Reading a minibinder's interface with a DUF6883 domain

A lysine juts from a helix of the target, a DUF6883 domain-containing protein from Rubrobacteraceae, at a site where basic side chains surround several hydrophobic ones. A 64-residue helical minibinder is modelled against this surface. Every structure and outcome here is computed, with binding judged from predicted complexes and not from experiment.

Target sequence: MSTPGNPKPLPPAGWFASGEIDRRKFDEYLLSPTHPEGKHKLRLWESIFGIGVGNGARLEQLIRNQVGGGVVSERAPREDTRRFGVLIEDFEGPSGRGPVLTAWASDHGDYRELKPRLVTALPVVK

Starting binder: QTNEELYKEVLYDYFKDMAPYFGDKEAKKLYEEFAKNPRAFYEFLLYLDENWDFEDEFYFFLLR

Structure prediction before any mutation:
């Protein structure tokens, strides 16, 4: 753990590949045609990558396979939770490629001892 | 259709759906600002997800 006054080191991108992913975030939110917020994100996932309704398991596998090649950044913490972005600059989906930003959190304690958890994932534009 | 064109369509539909929650005037203002800057729109969407975690039932926030 970094001392006060020194930048904390970023976790390696590979750490996120083994993170906790709750499949409900995909099937009940990001890929849900009926969620009032999520349905707009489904449109992005489906149109850009061919990842649509019912593809939560597929999306999880694609993120796990590709996040280790991403660019890690740290975002402002929330309480004791460290928050990270991992940008997959050329995410490859079934029917398209493009940048995907994944957002992660690490709750309490040493990140080396705890897995991060996926907060969300969003197809982005340059 | 380009990804940028898709983003603009999503932006329009998003703020049309959200107008009852923001108020029509506020929704139109936000739409117009994000139409000029699509990067700001996806940063806004990320911000919402990050502040209302799935474990905190983030997706229900807008239904209250």
């Amino acid at each position: 753990m970094s001392t006060p006054g020194n930048p904390k080191p970023l976790p390696p991108a590979g750490w996120f590949a083994s993170g906790e992913i709750d499949r409900r975030k995909f099937d009940e939110y990001l890929l849900s045609p009926t969620h009032p917020e999520g349905k707009h994100k489904l449109r992005l996932w489906e149109s850009i990558f061919g990842i649509g309704v019912g593809n939560g398991a597929r999306l999880e596998q694609l993120i796990r396979n590709q996040v280790g090649g991403g660019v890690v950044s740290e975002r402002a913490p929330r309480e004791d939770t460290r928050r990270f972005g991992v940008l997959i600059e050329d995410f490859e989906g079934p029917s398209g490629r493009g940048p995907v930003l994944t957002a992660w959190a690490s709750d309490h304690g040493d990140y080396r001892e705890l897995k991060p958890r996926l907060v969300t994932a969003l197809p982005v534009v340059k | 259709q380009t990804n940028e064109e898709l983003y603009k369509e999503v932006l329009y539909d998003y703020f049309k759906d959200m107008a009852p929650y923001f108020g029509d005037k506020e929704a139109k203002k936000l739409y117009e600002e994000f139409a000029k800057n699509p990067r700001a729109f996806y940063e806004f969407l990320l911000y919402l997800d990050e502040n209302w975690d799935f474990e905190d039932e983030f997706y229900f926030f807008l239904l209250r």

Each round makes two replacements in the current lead, the best design so far, and is compared with it. Replacements always refer to binder residues.

Problem 1. Binder D17, in helix 1, forms a salt bridge with target K39 and a hydrogen bond with H40. Binder E50, in helix 3, pairs with target R75. What follows from D17→N and E50→K?

Solution. The variant is predicted to bind far worse, and the starting design stays. The model cannot place it reliably, so its contacts are unknown. Removing two acids and adding a lysine plausibly suits this basic surface badly, though either replacement could be responsible.

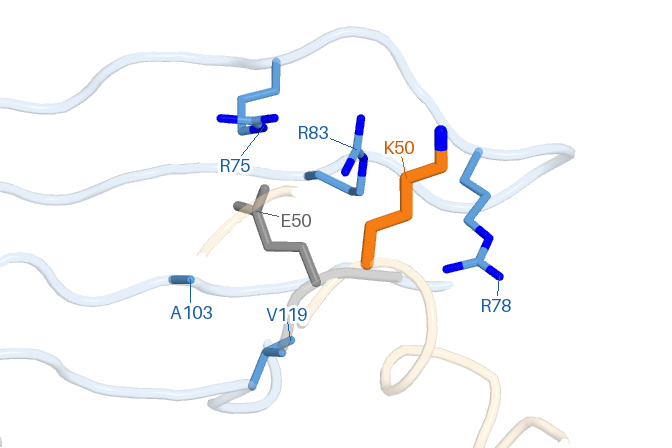
E50→K near target R75, R78 and R83, with the old side chain gray, the new one orange and target residues blue. Here and below, any dashes link polar atoms that lie close in one sampled model; the text counts only contacts that most of the models share.

Problem 2. Binder L45, in helix 3, rests against target K41 and L122, while loop residue W52 has no lasting contact. How do L45→Q and W52→K fare?

Solution. The result is a better predicted binder and becomes the current lead. Q45 hydrogen-bonds to target K41 but leaves L122, and K52 forms a salt bridge with target E37. Both new polar contacts may help, and their shares cannot be separated.

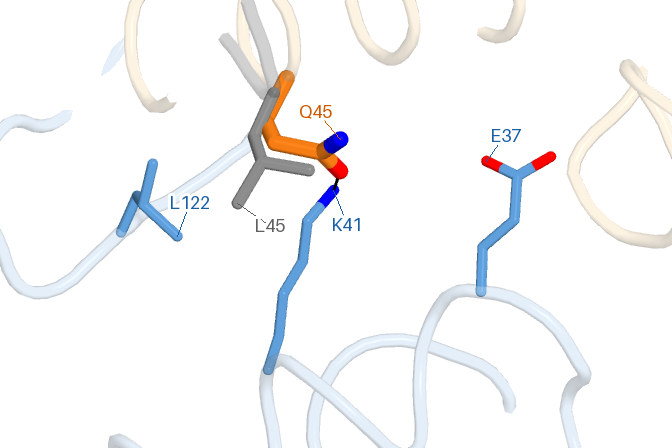
L45→Q beside target E37, K41 and L122.

Problem 3. Binder E50 now bridges to target R75 and R83, and K52 to target E37. What happens with E50→R and K52→D?

Solution. By the model, this design is far less likely to bind, and it is dropped. The binder shifts, with R50 lying against the similarly charged target R78 and D52 pairing with target K25. That new pair apparently cannot make up for the lost salt bridges and added repulsion.

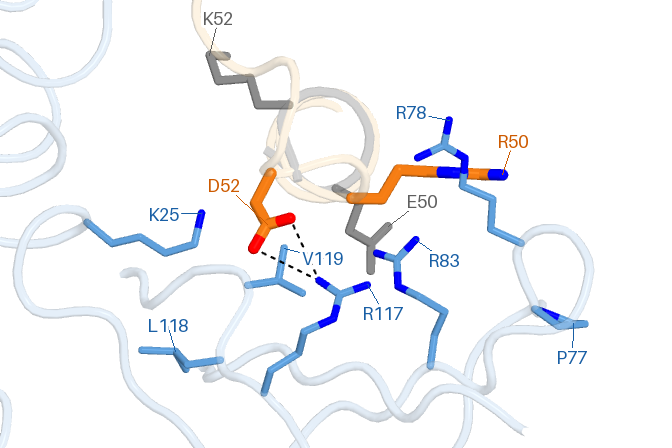
E50→R and K52→D with target K25, R78, R83 and R117.

Problem 4. Binder Q45 hydrogen-bonds to target K41, and its neighbor L46 leans on target R75. What do Q45→L and L46→V do?

Solution. The pair is predicted to bind better and is carried forward with K52 as the current lead. L45 regains target L122, while V46 settles against T120 and L122. Two adjacent aliphatic side chains probably cover this patch well, though neither is tested alone.

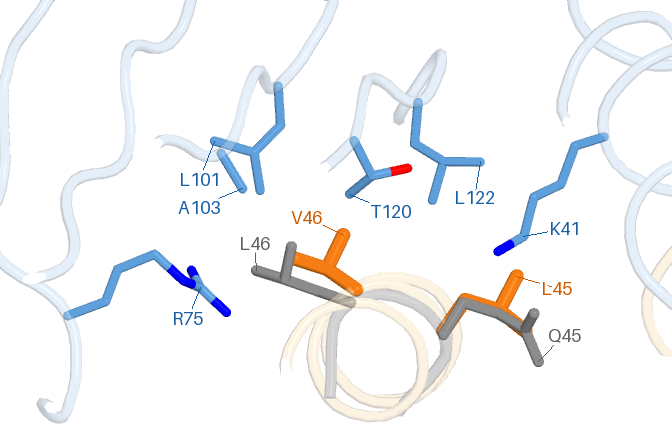
Q45→L and L46→V among target K41, R75, T120 and L122.

Problem 5. Binder E4, in helix 1, has no regular partner, and K52 pairs with target E37. What is the effect of E4→R and K52→E?

Solution. The variant is inferior by the score and is set aside. R4 hydrogen-bonds to the backbone of target K126, but E52 finds no stable contact. An acid cannot pair with target E37, which may explain the decline.

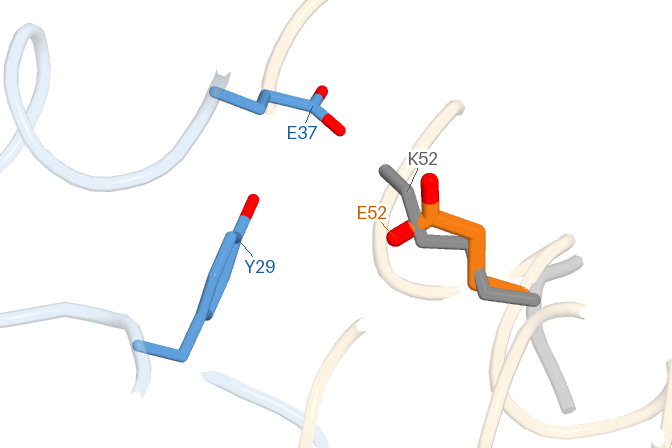
K52→E near target Y29 and E37.

Problem 6. Binder L6, in helix 1, lies against target L44, S47 and I48, and K52 still pairs with E37. How do L6→P and K52→N compare?

Solution. They give a poorer predicted binder, so the current lead stands. P6 keeps target S47 and I48 but loses L44, and N52 has no consistent partner. Proline lacks the backbone hydrogen that a helix uses, so local strain may add to the loss of the salt bridge.

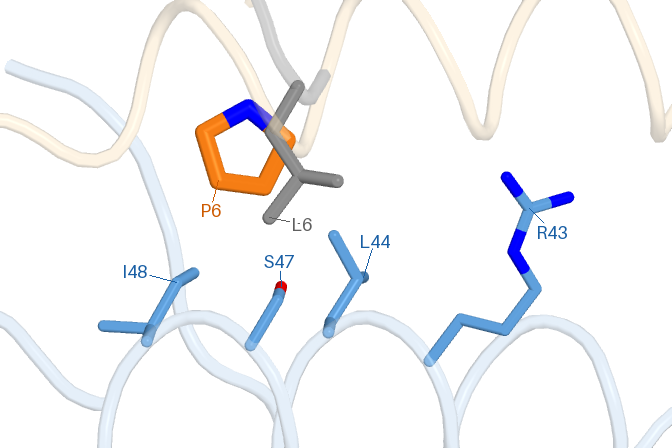
L6→P facing target L44, S47 and I48.

Problem 7. Binder V46 sits on target T120 and L122, while L62, in helix 4, only grazes target E28. What comes of V46→F and L62→F?

Solution. This design is predicted to bind worse and is not kept. F46 spreads across target R75, L101, T102, A103 and T120 but leaves L122, and F62 merely brushes E37. Binder E50 also loses its packing against target R83. The ring may be too bulky here, despite touching more residues.

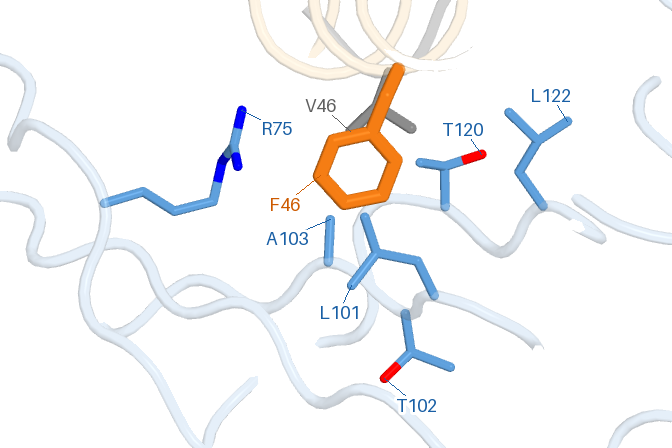
V46→F among target R75, L101, A103, T120 and L122.

Problem 8. Binder D13, in helix 1, forms a salt bridge with target R43, and F54, in helix 4, rests on target K25. What about D13→E and F54→Q?

Solution. Predicted binding is about the same, and the current lead remains. E13 makes only glancing contact with target H40 and R43, and Q54 loses K25. Neither original contact seems essential.

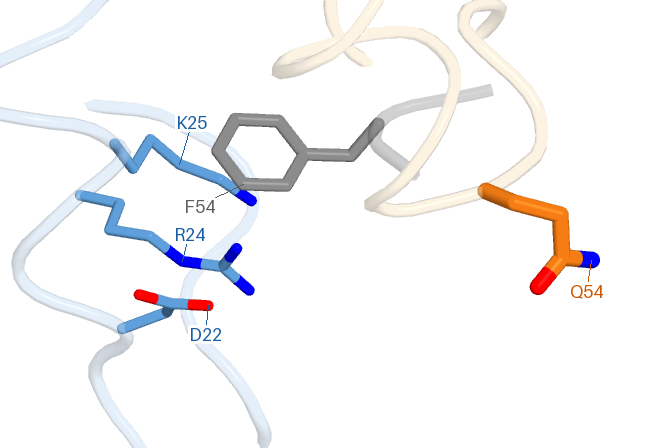
F54→Q near target D22, R24 and K25.

Problem 9. Binder V10, in helix 1, nestles among target H40, R43 and L44. Binder E50 pairs with target R75, and its backbone hydrogen-bonds to R78 and R83. What follows from V10→L and E50→K?

Solution. The variant is a far poorer predicted binder and is discarded. No trustworthy placement emerges. Leucine might crowd its site, but this is the third large drop involving a basic residue at binder position 50, which suggests repulsion from the target's arginines.

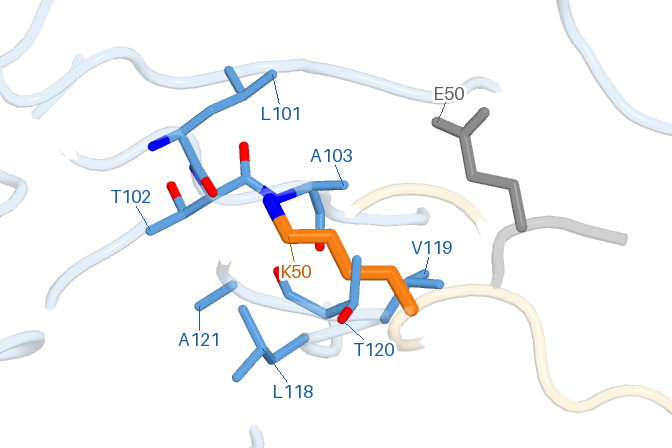
E50→K, with the variant laid onto the earlier design's pose, near target L101, A103, V119 and T120.

Problem 10. Binder F58, in helix 4, touches target K25, while the terminal R64 has no lasting contact. How do F58→N and R64→Q fare?

Solution. The two designs are roughly level by the score, so nothing is carried forward. Neither new residue engages the target, although binder F54 picks up target R24. The ring at binder position 58 appears dispensable.

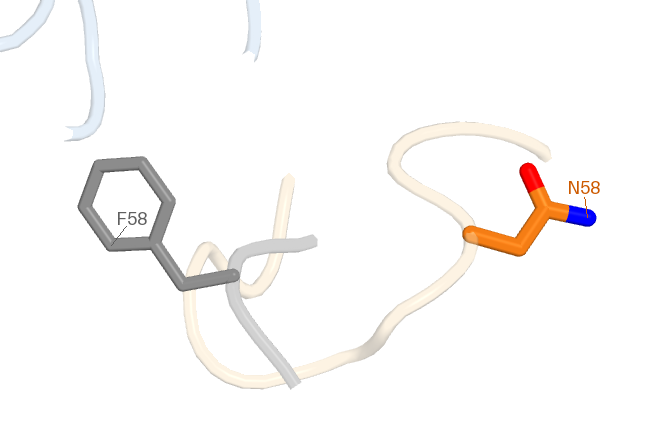
F58→N, with the old binder laid onto the new pose and no target residue close enough to be drawn.

Problem 11. Binder D13 pairs with target R43, and L45 lies against target K41 and L122. What happens with D13→Q and L45→E?

Solution. The model makes this design less likely to bind, and the current lead holds. Q13 rests on target H40 without a salt bridge. E45 gains one with target K41 and still touches L122, while binder E43 loses its pairing with target R75. Placing a charge beside leucine may cost more than the new bridge returns, though Q13 could also contribute.

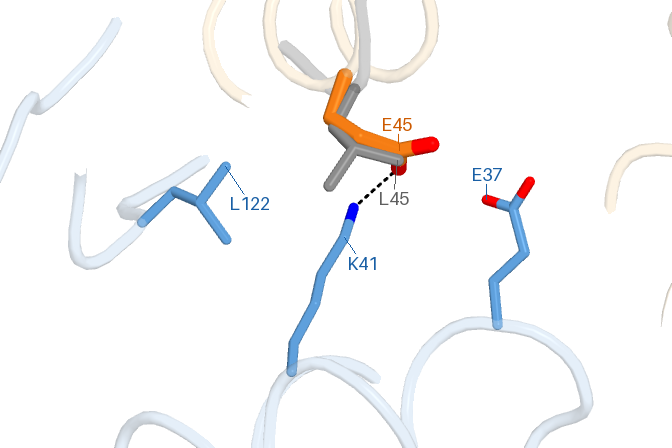
L45→E beside target E37, K41 and L122.

Problem 12. Binder E4 has no regular partner. Binder D49, in helix 3, hydrogen-bonds to target Y29 and T120 and pairs with K41, though it lies near the acidic E37. What do E4→F and D49→T do?

Solution. Predicted binding is far worse, and the variant is dropped. F4 makes no stable contact. T49 hydrogen-bonds to target K41 and touches V119 and T120, but the salt bridge and both original hydrogen bonds disappear. Binder Y7 also loses target L44 and P123. Losing the aspartate's network is the likelier cause, since short, neutral threonine cannot reproduce it.

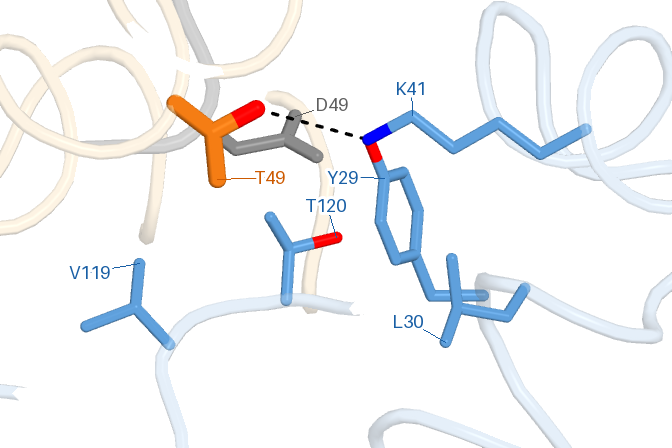
D49→T among target Y29, K41, V119 and T120.

Problem 13. Binder N3, in helix 1, touches target I48, and Y47, in helix 3, skims target R75. What is the effect of N3→A and Y47→K?

Solution. The variant is predicted to bind about equally well, leaving the current lead in place. A3 just reaches target V125, and K47 still only skims R75. Both positions seem peripheral, which may be why a lysine is tolerated here.

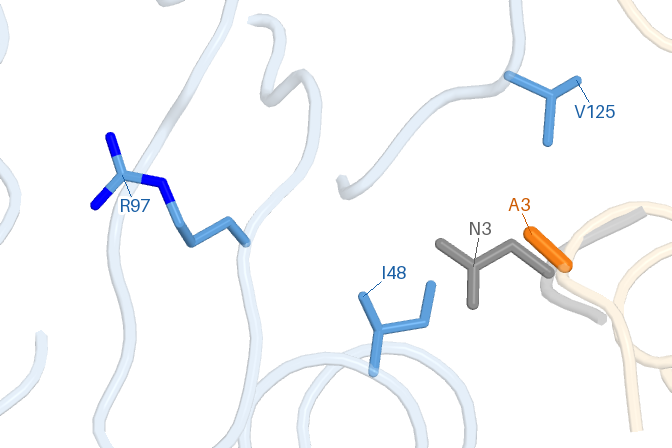
N3→A near target I48, R97 and V125.

Problem 14. Binder Y7, in helix 1, covers target L44, P123, V124 and V125 and hydrogen-bonds to the P123 backbone. Binder E57, in helix 4, has no steady partner. What comes of Y7→V and E57→P?

Solution. By the model, binding is about as likely as before, and the current lead is retained. V7 only brushes target L44 and V125, and P57 stays clear. Binder Y14 gains a hydrogen bond to target E37, but the contacts do not really explain why losing the tyrosine costs so little.

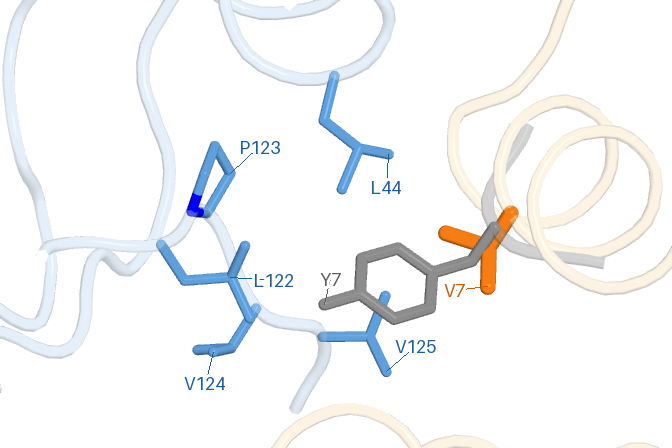
Y7→V beside target L44, P123, V124 and V125.

Problem 15. Binder V10 contacts target H40, R43 and L44, and F54 rests on target K25. How do V10→T and F54→L compare?

Solution. This is a comparable predicted binder and does not displace the current lead. T10 keeps target H40 and L44, while L54 moves to target R117. Threonine resembles valine in size and branching, which probably preserves the fit.

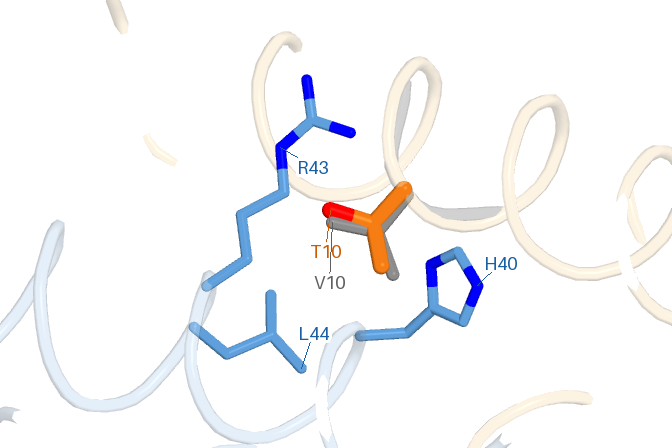
V10→T facing target H40, R43 and L44.

Problem 16. Binder L6 lies on target L44, S47 and I48, while D17 pairs with target K39 and hydrogen-bonds to H40. What about L6→I and D17→S?

Solution. The score is essentially unchanged, and the current lead stays. I6 keeps target S47 and I48, and S17 keeps the bond to H40. The salt bridges to target K39 and E37, the latter from binder K52, both vanish. Neither seems indispensable, though a new bond from binder Y14 to target E37 may compensate.

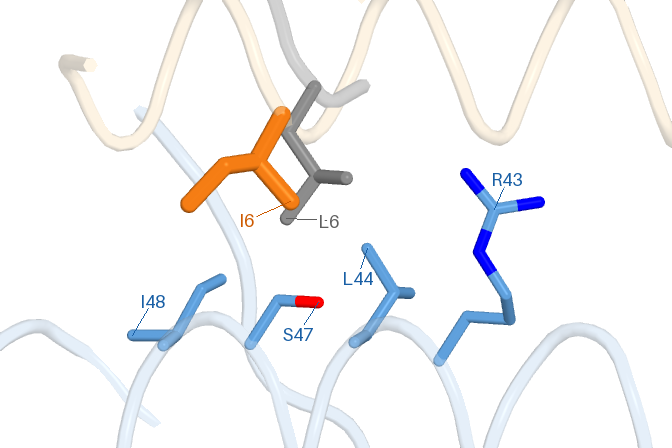
L6→I beside target L44, S47 and I48.

The best design overall comes from round 4. It differs from the start by L46→V and W52→K, has a confidently modelled interface, and is predicted to bind far better.

Final binder: QTNEELYKEVLYDYFKDMAPYFGDKEAKKLYEEFAKNPRAFYEFLVYLDENKDFEDEFYFFLLR

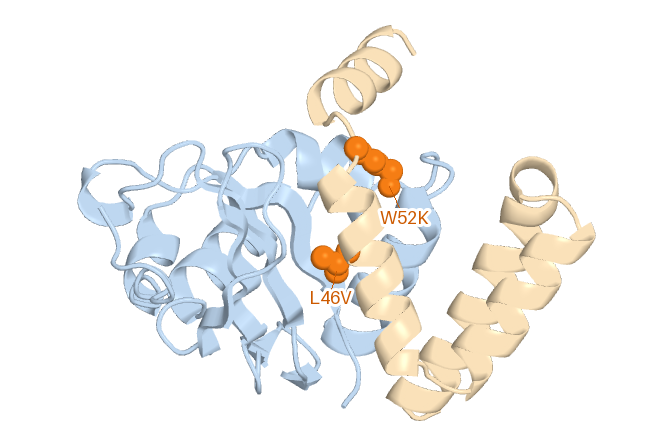
The whole final complex, with the target pale blue, the binder pale orange and the side chains that differ from the start as orange spheres.

The predictions favor an interface centered on binder helix 3. They favor aspartate at binder position 49, joining target Y29, K41 and T120, and glutamate at 50, facing target R75 and R83. Leucine at binder 45 and compact valine at 46 cover target L122, and lysine at binder 52 reaches target E37. Binder helix 1 adds aliphatic side chains at 6 and 10 against target L44 and its neighbors, with more latitude at binder positions 3, 7, 13 and 17, as at 54 and 58 in helix 4.

Above all, the predictions argue against a basic residue at binder 50 or threonine at 49. They also disfavor an acid at binder 45 or 52, asparagine at 52, a large ring at 46 and proline at 6. Because replacements come in pairs, each of these preferences remains an inference.